The target was a YciI family protein from Fructobacillus.

Target sequence: MYLILIELKDGVKTKERINKHHSWIKKNYDNGYFLIAGPLVDKKSSGMIIADIDSIQEINSIISQDEFYPNDANYEVHKMKANFIASNL

Starting nanobody (VHH), numbered sequentially along the chain: QVQLVESGGGSVQPGGSLRLSCVVSGYTFGIKGVGWFRQVPGKGLEWVSGIELWYDVTYYADSVKGRFTISQDNAKNTVYLQMNSLKPEDTAMYYCAAEEITRDPNPTYAYWGKGTQVTVSS

Modelled complex:
Amino acid sequence: MYLILIELKDGVKTKERINKHHSWIKKNYDNGYFLIAGPLVDKKSSGMIIADIDSIQEINSIISQDEFYPNDANYEVHKMKANFIASNL
Amino acid sequence: QVQLVESGGGSVQPGGSLRLSCVVSGYTFGIKGVGWFRQVPGKGLEWVSGIELWYDVTYYADSVKGRFTISQDNAKNTVYLQMNSLKPEDTAMYYCAAEEITRDPNPTYAYWGKGTQVTVSS
């Protein structure tokens, strides 16, 4: 399982590009790869994704399909272990 | 089953100000944006302003740039349109609409409010 932190750079956030970014999130959510996705409401231009994927190569492949990849966003990737998961999520 | 409710419309003189509110309620997961539209009777629907809610990115039609400001209060699920320096040509029914995140990147306004009237006259 991976945590992906995304920060979009200044001056790149056109409506068309943001719409493609959202479509990329929706496709990966619908396919079961993204379990949780949303903005960081206290950090500008930033979002987070919890991905149910065990392969870093697959994570990097999915990230490479984001509209802002490679140079228009910062991607911080952490392999994580979920020790507690609430039963009502 | 997202619901949008506009408020804050009314009558003002030219040069006046109004603030419209759009309260977004219901199952709001997957909403990426809110747009404001206006319609003068006998004319088509005109996009006025929009806000992308995840990254707080704002957009304006050329006819309102510098006069209107769109913003959000995430804690209240509310989008505001601050309208300053109002002109008679801003007279219209104002609607807010919500954009849904879909696999298709083309914009889709899936949910609409009932509208609030703005009248600018001497």

All structures and binding outcomes here are computed predictions, with no affinity measurement behind them.

Binding was first evaluated for Y59Q/T102A, which was predicted to hurt it relative to the starting design. In the binder's CDR2, Gln59 still lay against target Lys15, as Tyr59 had. In CDR3, Ala102 lost the backbone hydrogen bond to target Ser23, and neighboring Arg103 slipped off target Lys26. Either substitution could have been responsible. The starting design remained the parent, the best design so far and the basis for the next variant.

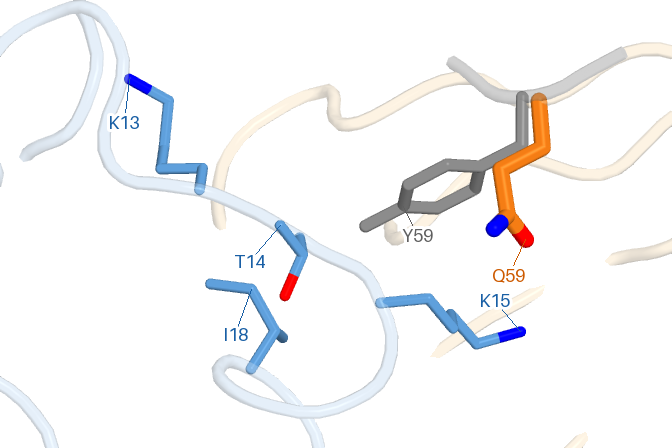
Y59Q is shown near target Lys13, Thr14, Lys15 and Ile18, with the old side chain gray, the new one orange and target residues blue. These views use one predicted model apiece and draw its polar contacts as dashes; the text goes by what most predictions agree on, which may be fewer bonds.

In the model, W54Y appeared to leave the binder far worse at binding the target. Trp54 in CDR2 had spanned target His22 and Ile25, on a helix, and Ala37, Gly38 and Pro39, on a strand. Tyrosine reached only His22 and Pro39. In this setting its single ring probably covered too little of the surface, and tryptophan stayed.

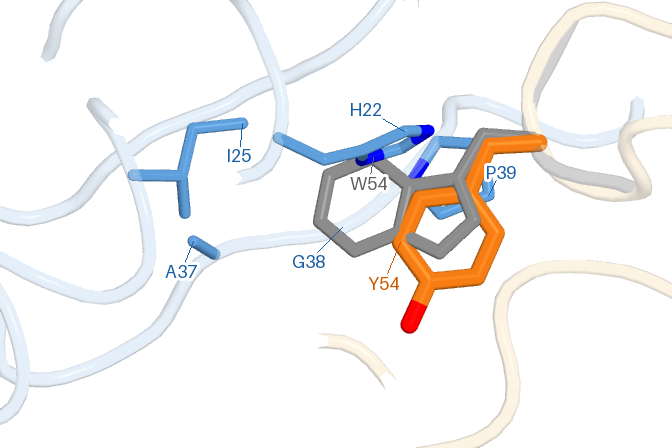
W54Y is shown with target His22, Ile25, Ala37, Gly38 and Pro39.

Predicted affinity after Y59A stood far below the parent's. Alanine made no lasting contact where the binder's tyrosine had leaned on target Lys15, and binder Arg103 again left target Lys26. An aromatic ring can shelter the hydrocarbon stem of a lysine, which a methyl group was presumably too short to do. Tyr59 was retained.

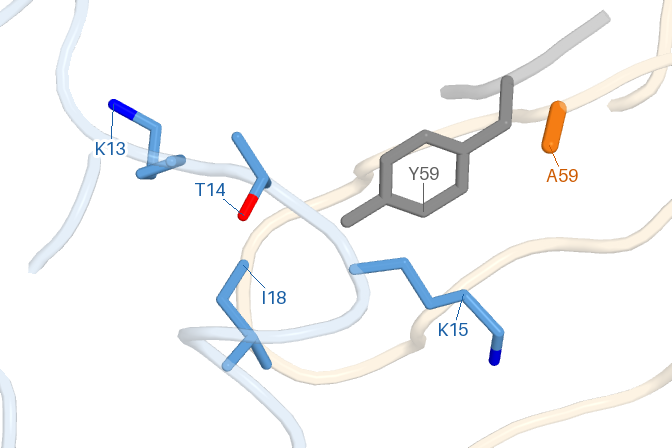
Y59A is shown with target Lys13, Thr14, Lys15 and Ile18.

Binding was evaluated for K32H, in CDR1, which neither helped nor hurt in the prediction. Histidine kept the contact with target His22 but lacked the lysine's hydrogen bond to target Asn19. In CDR3, Pro107 replaced Pro105 against Asn19, while Thr102 lost its bond to target Ser23 and Arg103 its contact with target Lys26. These interactions seemed dispensable or readily offset, but with no gain the parent stood.

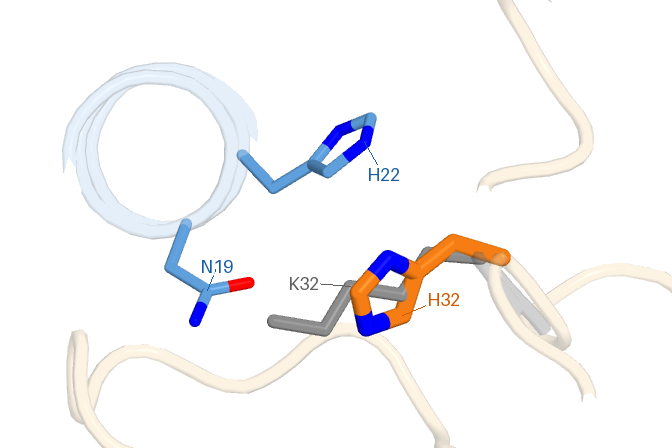
K32H is shown with target Asn19 and His22.

W54F/R103D appeared to make the modelled binder much worse, and no reliable complex emerged. In the parent, Trp54 had bridged the target's helix and strand, while Arg103 lay along target Lys26 and Lys27 and formed a salt bridge with Asp30. The variant shrank the first side chain and reversed the charge of the second. Their effects could not be separated, and both were dropped.

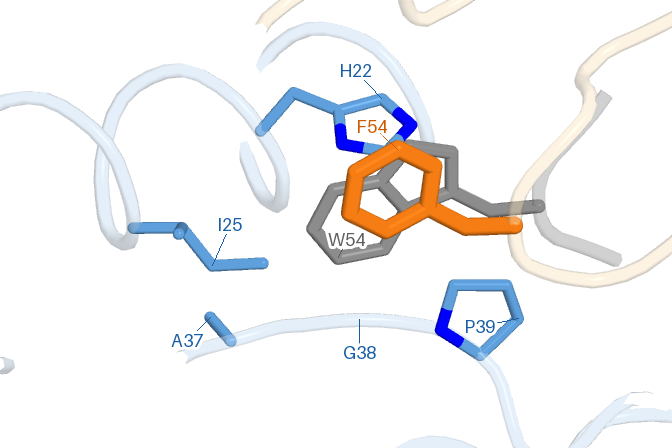
W54F is shown with target His22, Ile25, Ala37, Gly38 and Pro39.

Computed affinity after T102S was about level with the parent's. Serine only grazed target His22, Ser23 and Lys26, without the backbone hydrogen bond to Ser23, and binder Pro105 drew away from target Asn19 and Ser23. That bond had now vanished in two neutral variants, suggesting it contributed little. The parent kept threonine.

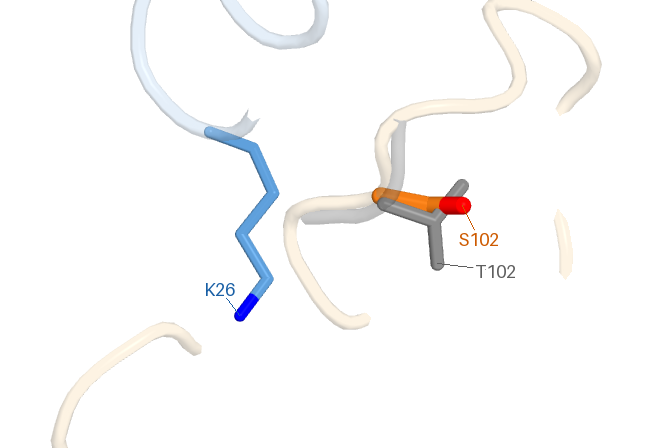
T102S is shown beside target Lys26.

The next evaluation was of E99T/R103Y, which was predicted to hurt binding badly. The substitutions removed the charges behind the parent's salt bridges, from binder Glu99 to target Lys15 and from binder Arg103 to target Asp30. Losing that pairing was a plausible cause, but the variant's placement was too uncertain to tell, and it was set aside.

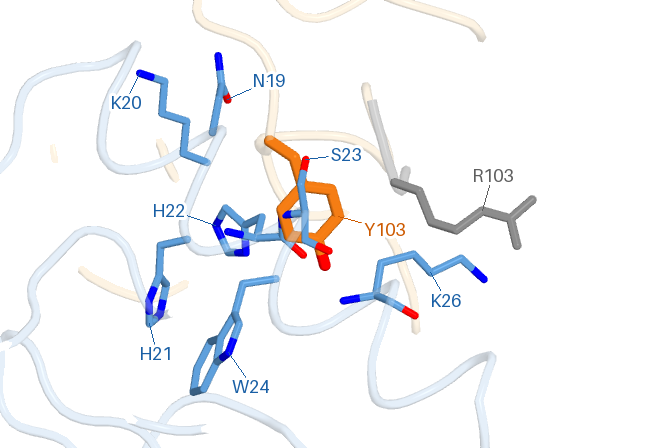
R103Y is shown with the variant laid onto the parent's pose, near target Asn19, Lys20, His21, His22, Ser23, Trp24 and Lys26.

In the model, W54L left the binder far poorer at binding, with no dependable position on the target. Leucine is hydrophobic, but it is branched and much smaller than tryptophan. Greasiness alone therefore seemed insufficient for the surface running from target His22 to Pro39, and Trp54 remained.

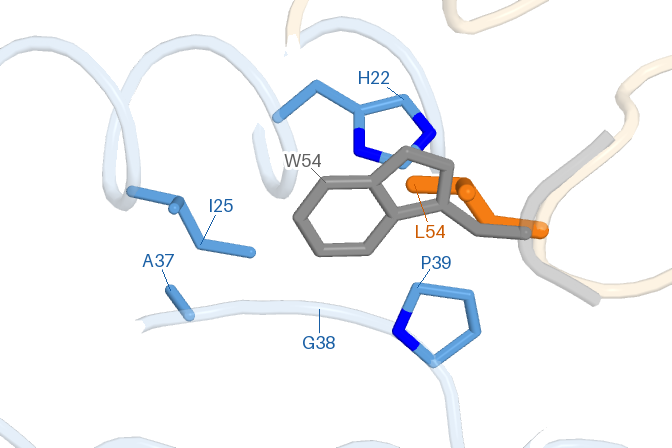
W54L is shown with target His22, Ile25, Ala37, Gly38 and Pro39.

Expected affinity after Y55L/Y109E fell far below the parent's, and the complex could not be modelled convincingly. Tyr55 in CDR2 had nestled among target Leu8, His21, Ser45 and Ser46 and hydrogen-bonded to His21, a bond leucine's side chain cannot make. Binder Tyr109 had only skimmed target Lys15. That made Y55L the likelier cause, though Tyr109 might have supported the binder's own structure. Neither substitution was kept.

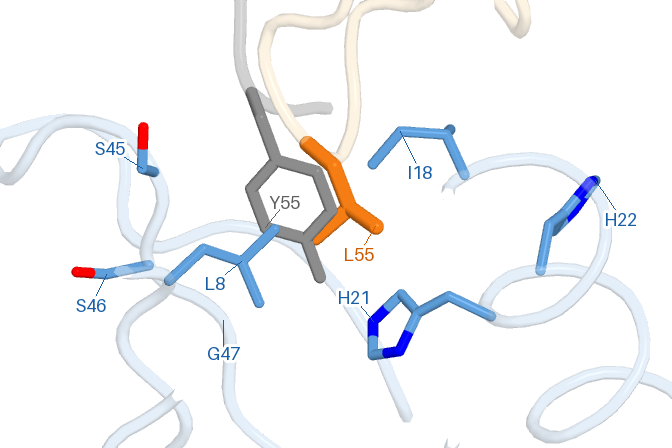
Y55L is shown with target Leu8, Ile18, His21, His22, Ser45, Ser46 and Gly47.

Binding was evaluated for P107A, which was predicted to help. Pro107 in CDR3 had only brushed target Asn19, alanine made no persistent contact, and binder Arg103 lost its contact with target Lys26. The contacts did not explain the gain. Proline restricts the backbone, so its removal may have let the loop settle more comfortably. This variant became the parent.

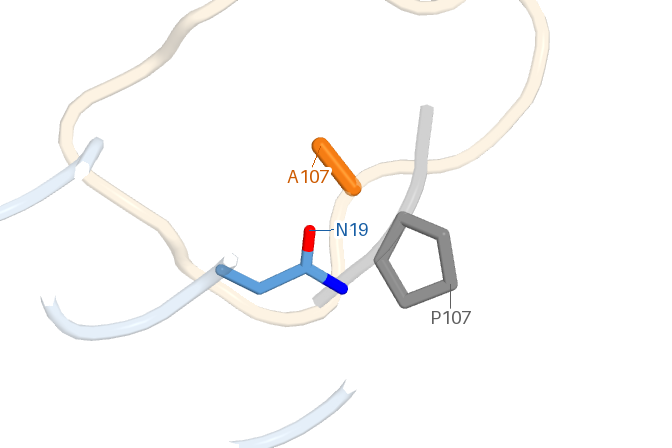
P107A is shown beside target Asn19.

K32S/P105Q appeared to leave the modelled binder worse than this new parent. Ser32 still touched target His22, and Gln105 lay against target Lys20 and Ser23, with a backbone hydrogen bond to the latter. Both, however, lost their predecessors' hydrogen bonds to target Asn19, and target Ile18 exchanged binder Val57 for Tyr55. Since K32H had shed its Asn19 bond harmlessly, the cost may have come from releasing Asn19 on both sides or from loosening CDR3. The variant was discarded.

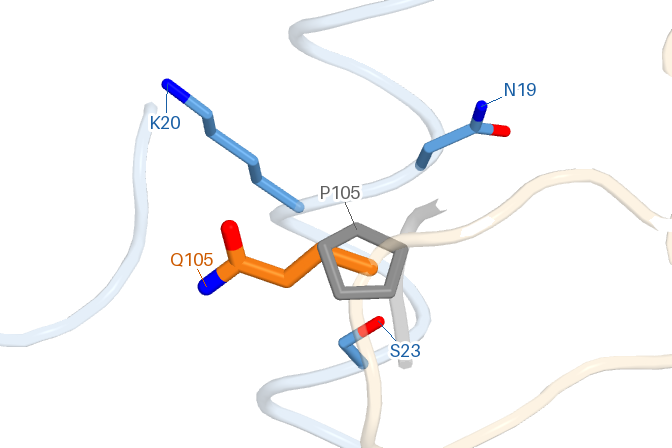
P105Q is shown with target Asn19, Lys20 and Ser23.

Predicted affinity after E99S/I101Q stood well below the parent's, with no trustworthy binding arrangement. Serine could not reproduce binder Glu99's salt bridge to target Lys15, and glutamine put a polar group where binder Ile101 had rested on target His22 and Lys26. Both variants lacking Glu99 had fared badly, although each carried a second substitution. The parent was unchanged.

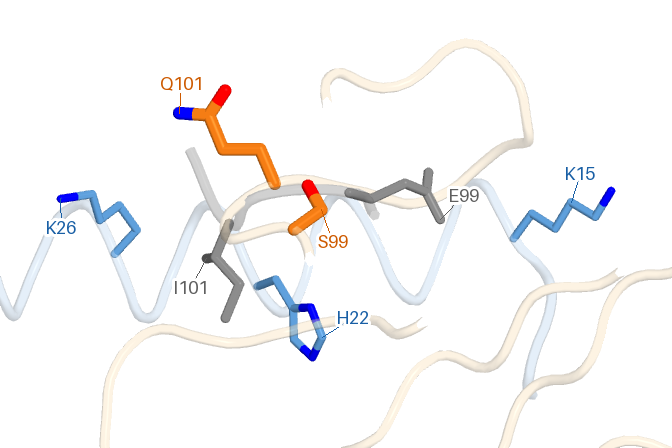
I101Q and E99S are shown with target Lys15, His22 and Lys26.

Binding was then evaluated for E52D/R103E, which helped in the prediction. The shorter Asp52 in CDR2 preserved the contact with target Ile18 and the hydrogen bond to target His22, and now also pressed against that histidine. Binder Tyr59 picked up target Thr14. Glu103 lay along target Lys26, Lys27 and Asp30, giving up arginine's salt bridge and its backbone bond to Ser23.

Placing a negative charge near Asp30 would ordinarily be unfavorable, but the two target lysines may have compensated, or Asp52 may have supplied the gain. Either way, the Asp30 salt bridge was not essential in the model. Both substitutions joined Ala107 in the parent.

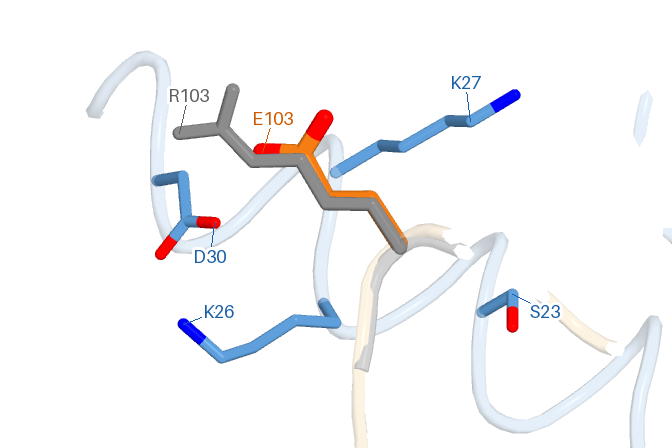
R103E is shown with target Ser23, Lys26, Lys27 and Asp30.

In the model, W54F made the binder far worse at binding. Phenylalanine held target His22 and Pro39 but lost Ile25, Ala37 and Gly38, and a new contact between binder Tyr55 and His22 did not make up for it. The pattern resembled W54Y and again suggested insufficient coverage. It also showed that W54F could do harm without R103D. Tryptophan stayed.

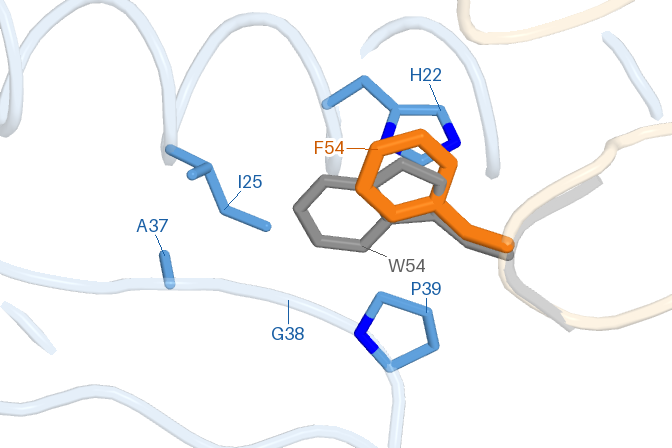
W54F is shown with target His22, Ile25, Ala37, Gly38 and Pro39.

Computed affinity after Y55M/I101R was far below the parent's, and the binder found no clear seat on the target. Methionine lacked Tyr55's ring and the hydroxyl suited to bonding with target His21. Arginine brought a positive charge to where Ile101 had met target His22 and Lys26, inviting repulsion from the lysine. Either could have been damaging, and neither was carried forward.

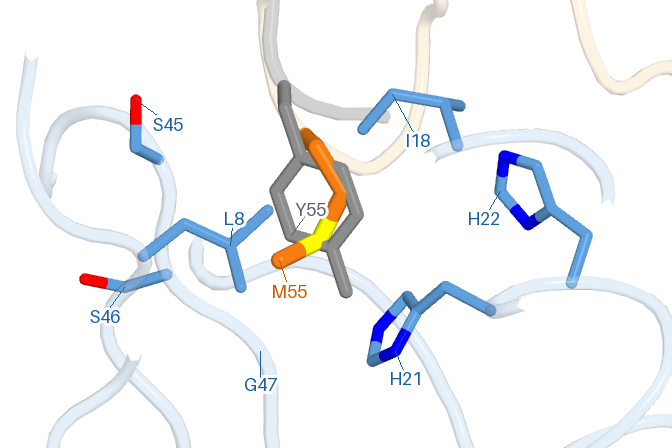
Y55M is shown with target Leu8, Ile18, His21, His22, Ser45, Ser46 and Gly47.

Binding was evaluated for W54Y/I101F, which was predicted to improve it. Tyr54 gave up target Ile25 and Ala37 but lay against His22, Gly38 and Pro39, and it hydrogen-bonded to the Gly38 backbone. Phe101 kept target His22 while leaving Lys26, and binder Tyr55 gained target Ile18 and His22.

W54Y alone had been strongly unfavorable in the starting design, where the Gly38 bond did not form. Phe101, or the substitutions inherited since, may have positioned the tyrosine so that a hydrogen bond repaid its smaller size. The benefit could be assigned only to the pair in this background, and the variant became the parent.

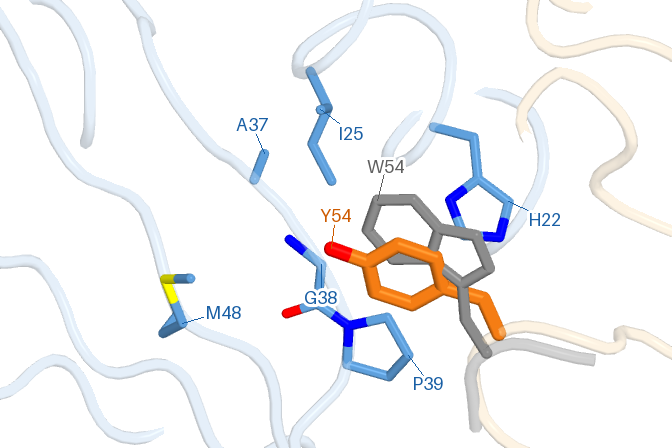
W54Y is shown with target His22, Ile25, Ala37, Gly38, Pro39 and Met48.

Y55R/T102G appeared to leave the modelled binder much worse, without a credible complex. Binder Tyr55 had by now been touching target Leu8, Ile18, His21, His22, Ser45 and Ser46, a partly hydrophobic site probably ill suited to a charged arginine. Glycine may also have loosened CDR3 where Thr102 had bonded to target Ser23. The earlier tolerance of T102S pointed toward Y55R without isolating it, and both were rejected.

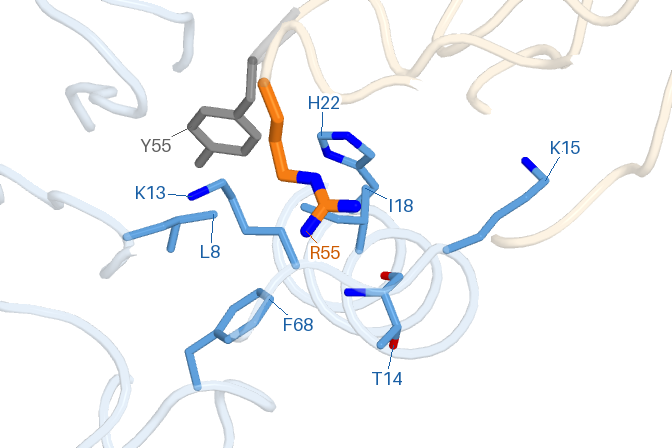
Y55R is shown with the variant laid onto the parent's pose, near target Leu8, Lys13, Thr14, Lys15, Ile18, His22 and Phe68.

Predicted affinity after Y54I/D104S stood far below the parent's. Ile54 touched target His22 and Pro39 but lost Gly38 and its hydrogen bond, while Ser104, like the aspartate, hardly met target Ser23. Binder Tyr59 lost a hydrogen bond to the target Lys13 backbone. In CDR3, the backbone bond to Ser23 passed from Thr102 to Glu103, and Pro105 left Ser23 while bonding to target Asn19. Position 54 was the likelier cause, given the poor showing of leucine and phenylalanine there. The parent stood.

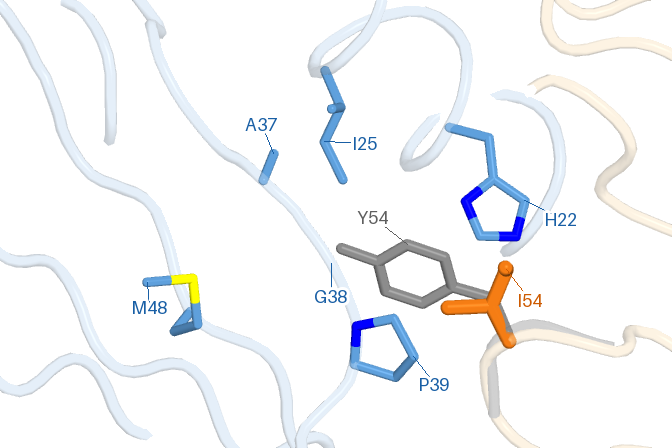
Y54I is shown with target His22, Ile25, Ala37, Gly38, Pro39 and Met48.

Binding was evaluated for Y59V, which hurt it severely in the prediction. Valine still touched target Lys15 but lost the tyrosine's contact with Thr14 and its hydrogen bond to the Lys13 backbone. Binder Val57 gained target Thr14 and Phe101 gained target Lys26, but Tyr54 lost its bond to target Gly38 and Glu103 left target Asp30. Merely touching Lys15 seemed insufficient, and tyrosine's reach may have steadied the rest of CDR2. Tyr59 was kept.

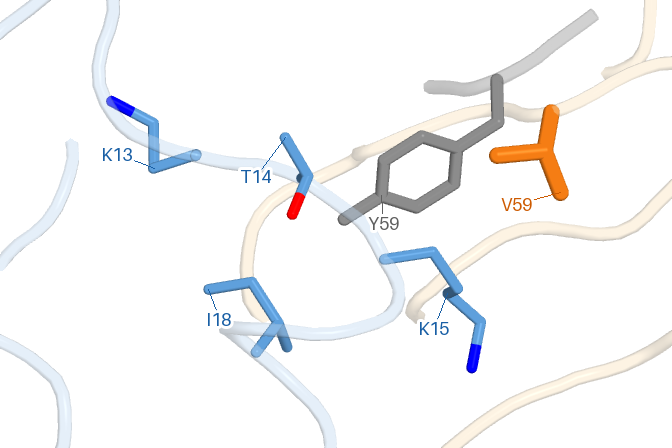
Y59V is shown with target Lys13, Thr14, Lys15 and Ile18.

The best design overall therefore carried E52D/W54Y/I101F/R103E/P107A. It was predicted to bind far better than the starting design, with a confidently modelled interface.

Final sequence: QVQLVESGGGSVQPGGSLRLSCVVSGYTFGIKGVGWFRQVPGKGLEWVSGIDLYYDVTYYADSVKGRFTISQDNAKNTVYLQMNSLKPEDTAMYYCAAEEFTEDPNATYAYWGKGTQVTVSS

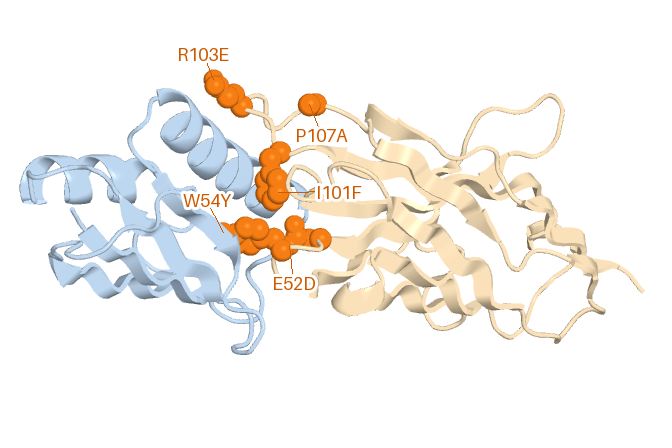
The whole final complex is shown with the target pale blue, the binder pale orange and the side chains that differ from the start as orange spheres.

The predictions favored a binder that surrounded target His22 and reached the neighboring strands and loops with CDR2 aromatics. Binder position 54 needed either tryptophan's breadth or a tyrosine able to bond to the target Gly38 backbone, which was seen only with Phe101 in the improved background. Phenylalanine, leucine and isoleucine all fared badly at 54. Tyrosine was favored at 59, along target Lys13 to Lys15, where small side chains were costly. It was also favored at 55, between target Leu8, His21 and Ser46, although its replacements there were tested only in pairs.

Paired substitutions likewise supported an acid at binder position 52 to bond with target His22, glutamate at 99 opposite target Lys15, and a hydrophobic side chain at 101, where variants with polar or positive residues did poorly. Alanine was preferred to proline at 107, while histidine at 32 and serine at 102 were tolerated. Position 103 accepted glutamate beside target Lys26 and Lys27, at least in company with Asp52. Above all, the predictions argued against trading the CDR2 aromatics for aliphatic side chains, or removing the acid facing target Lys15.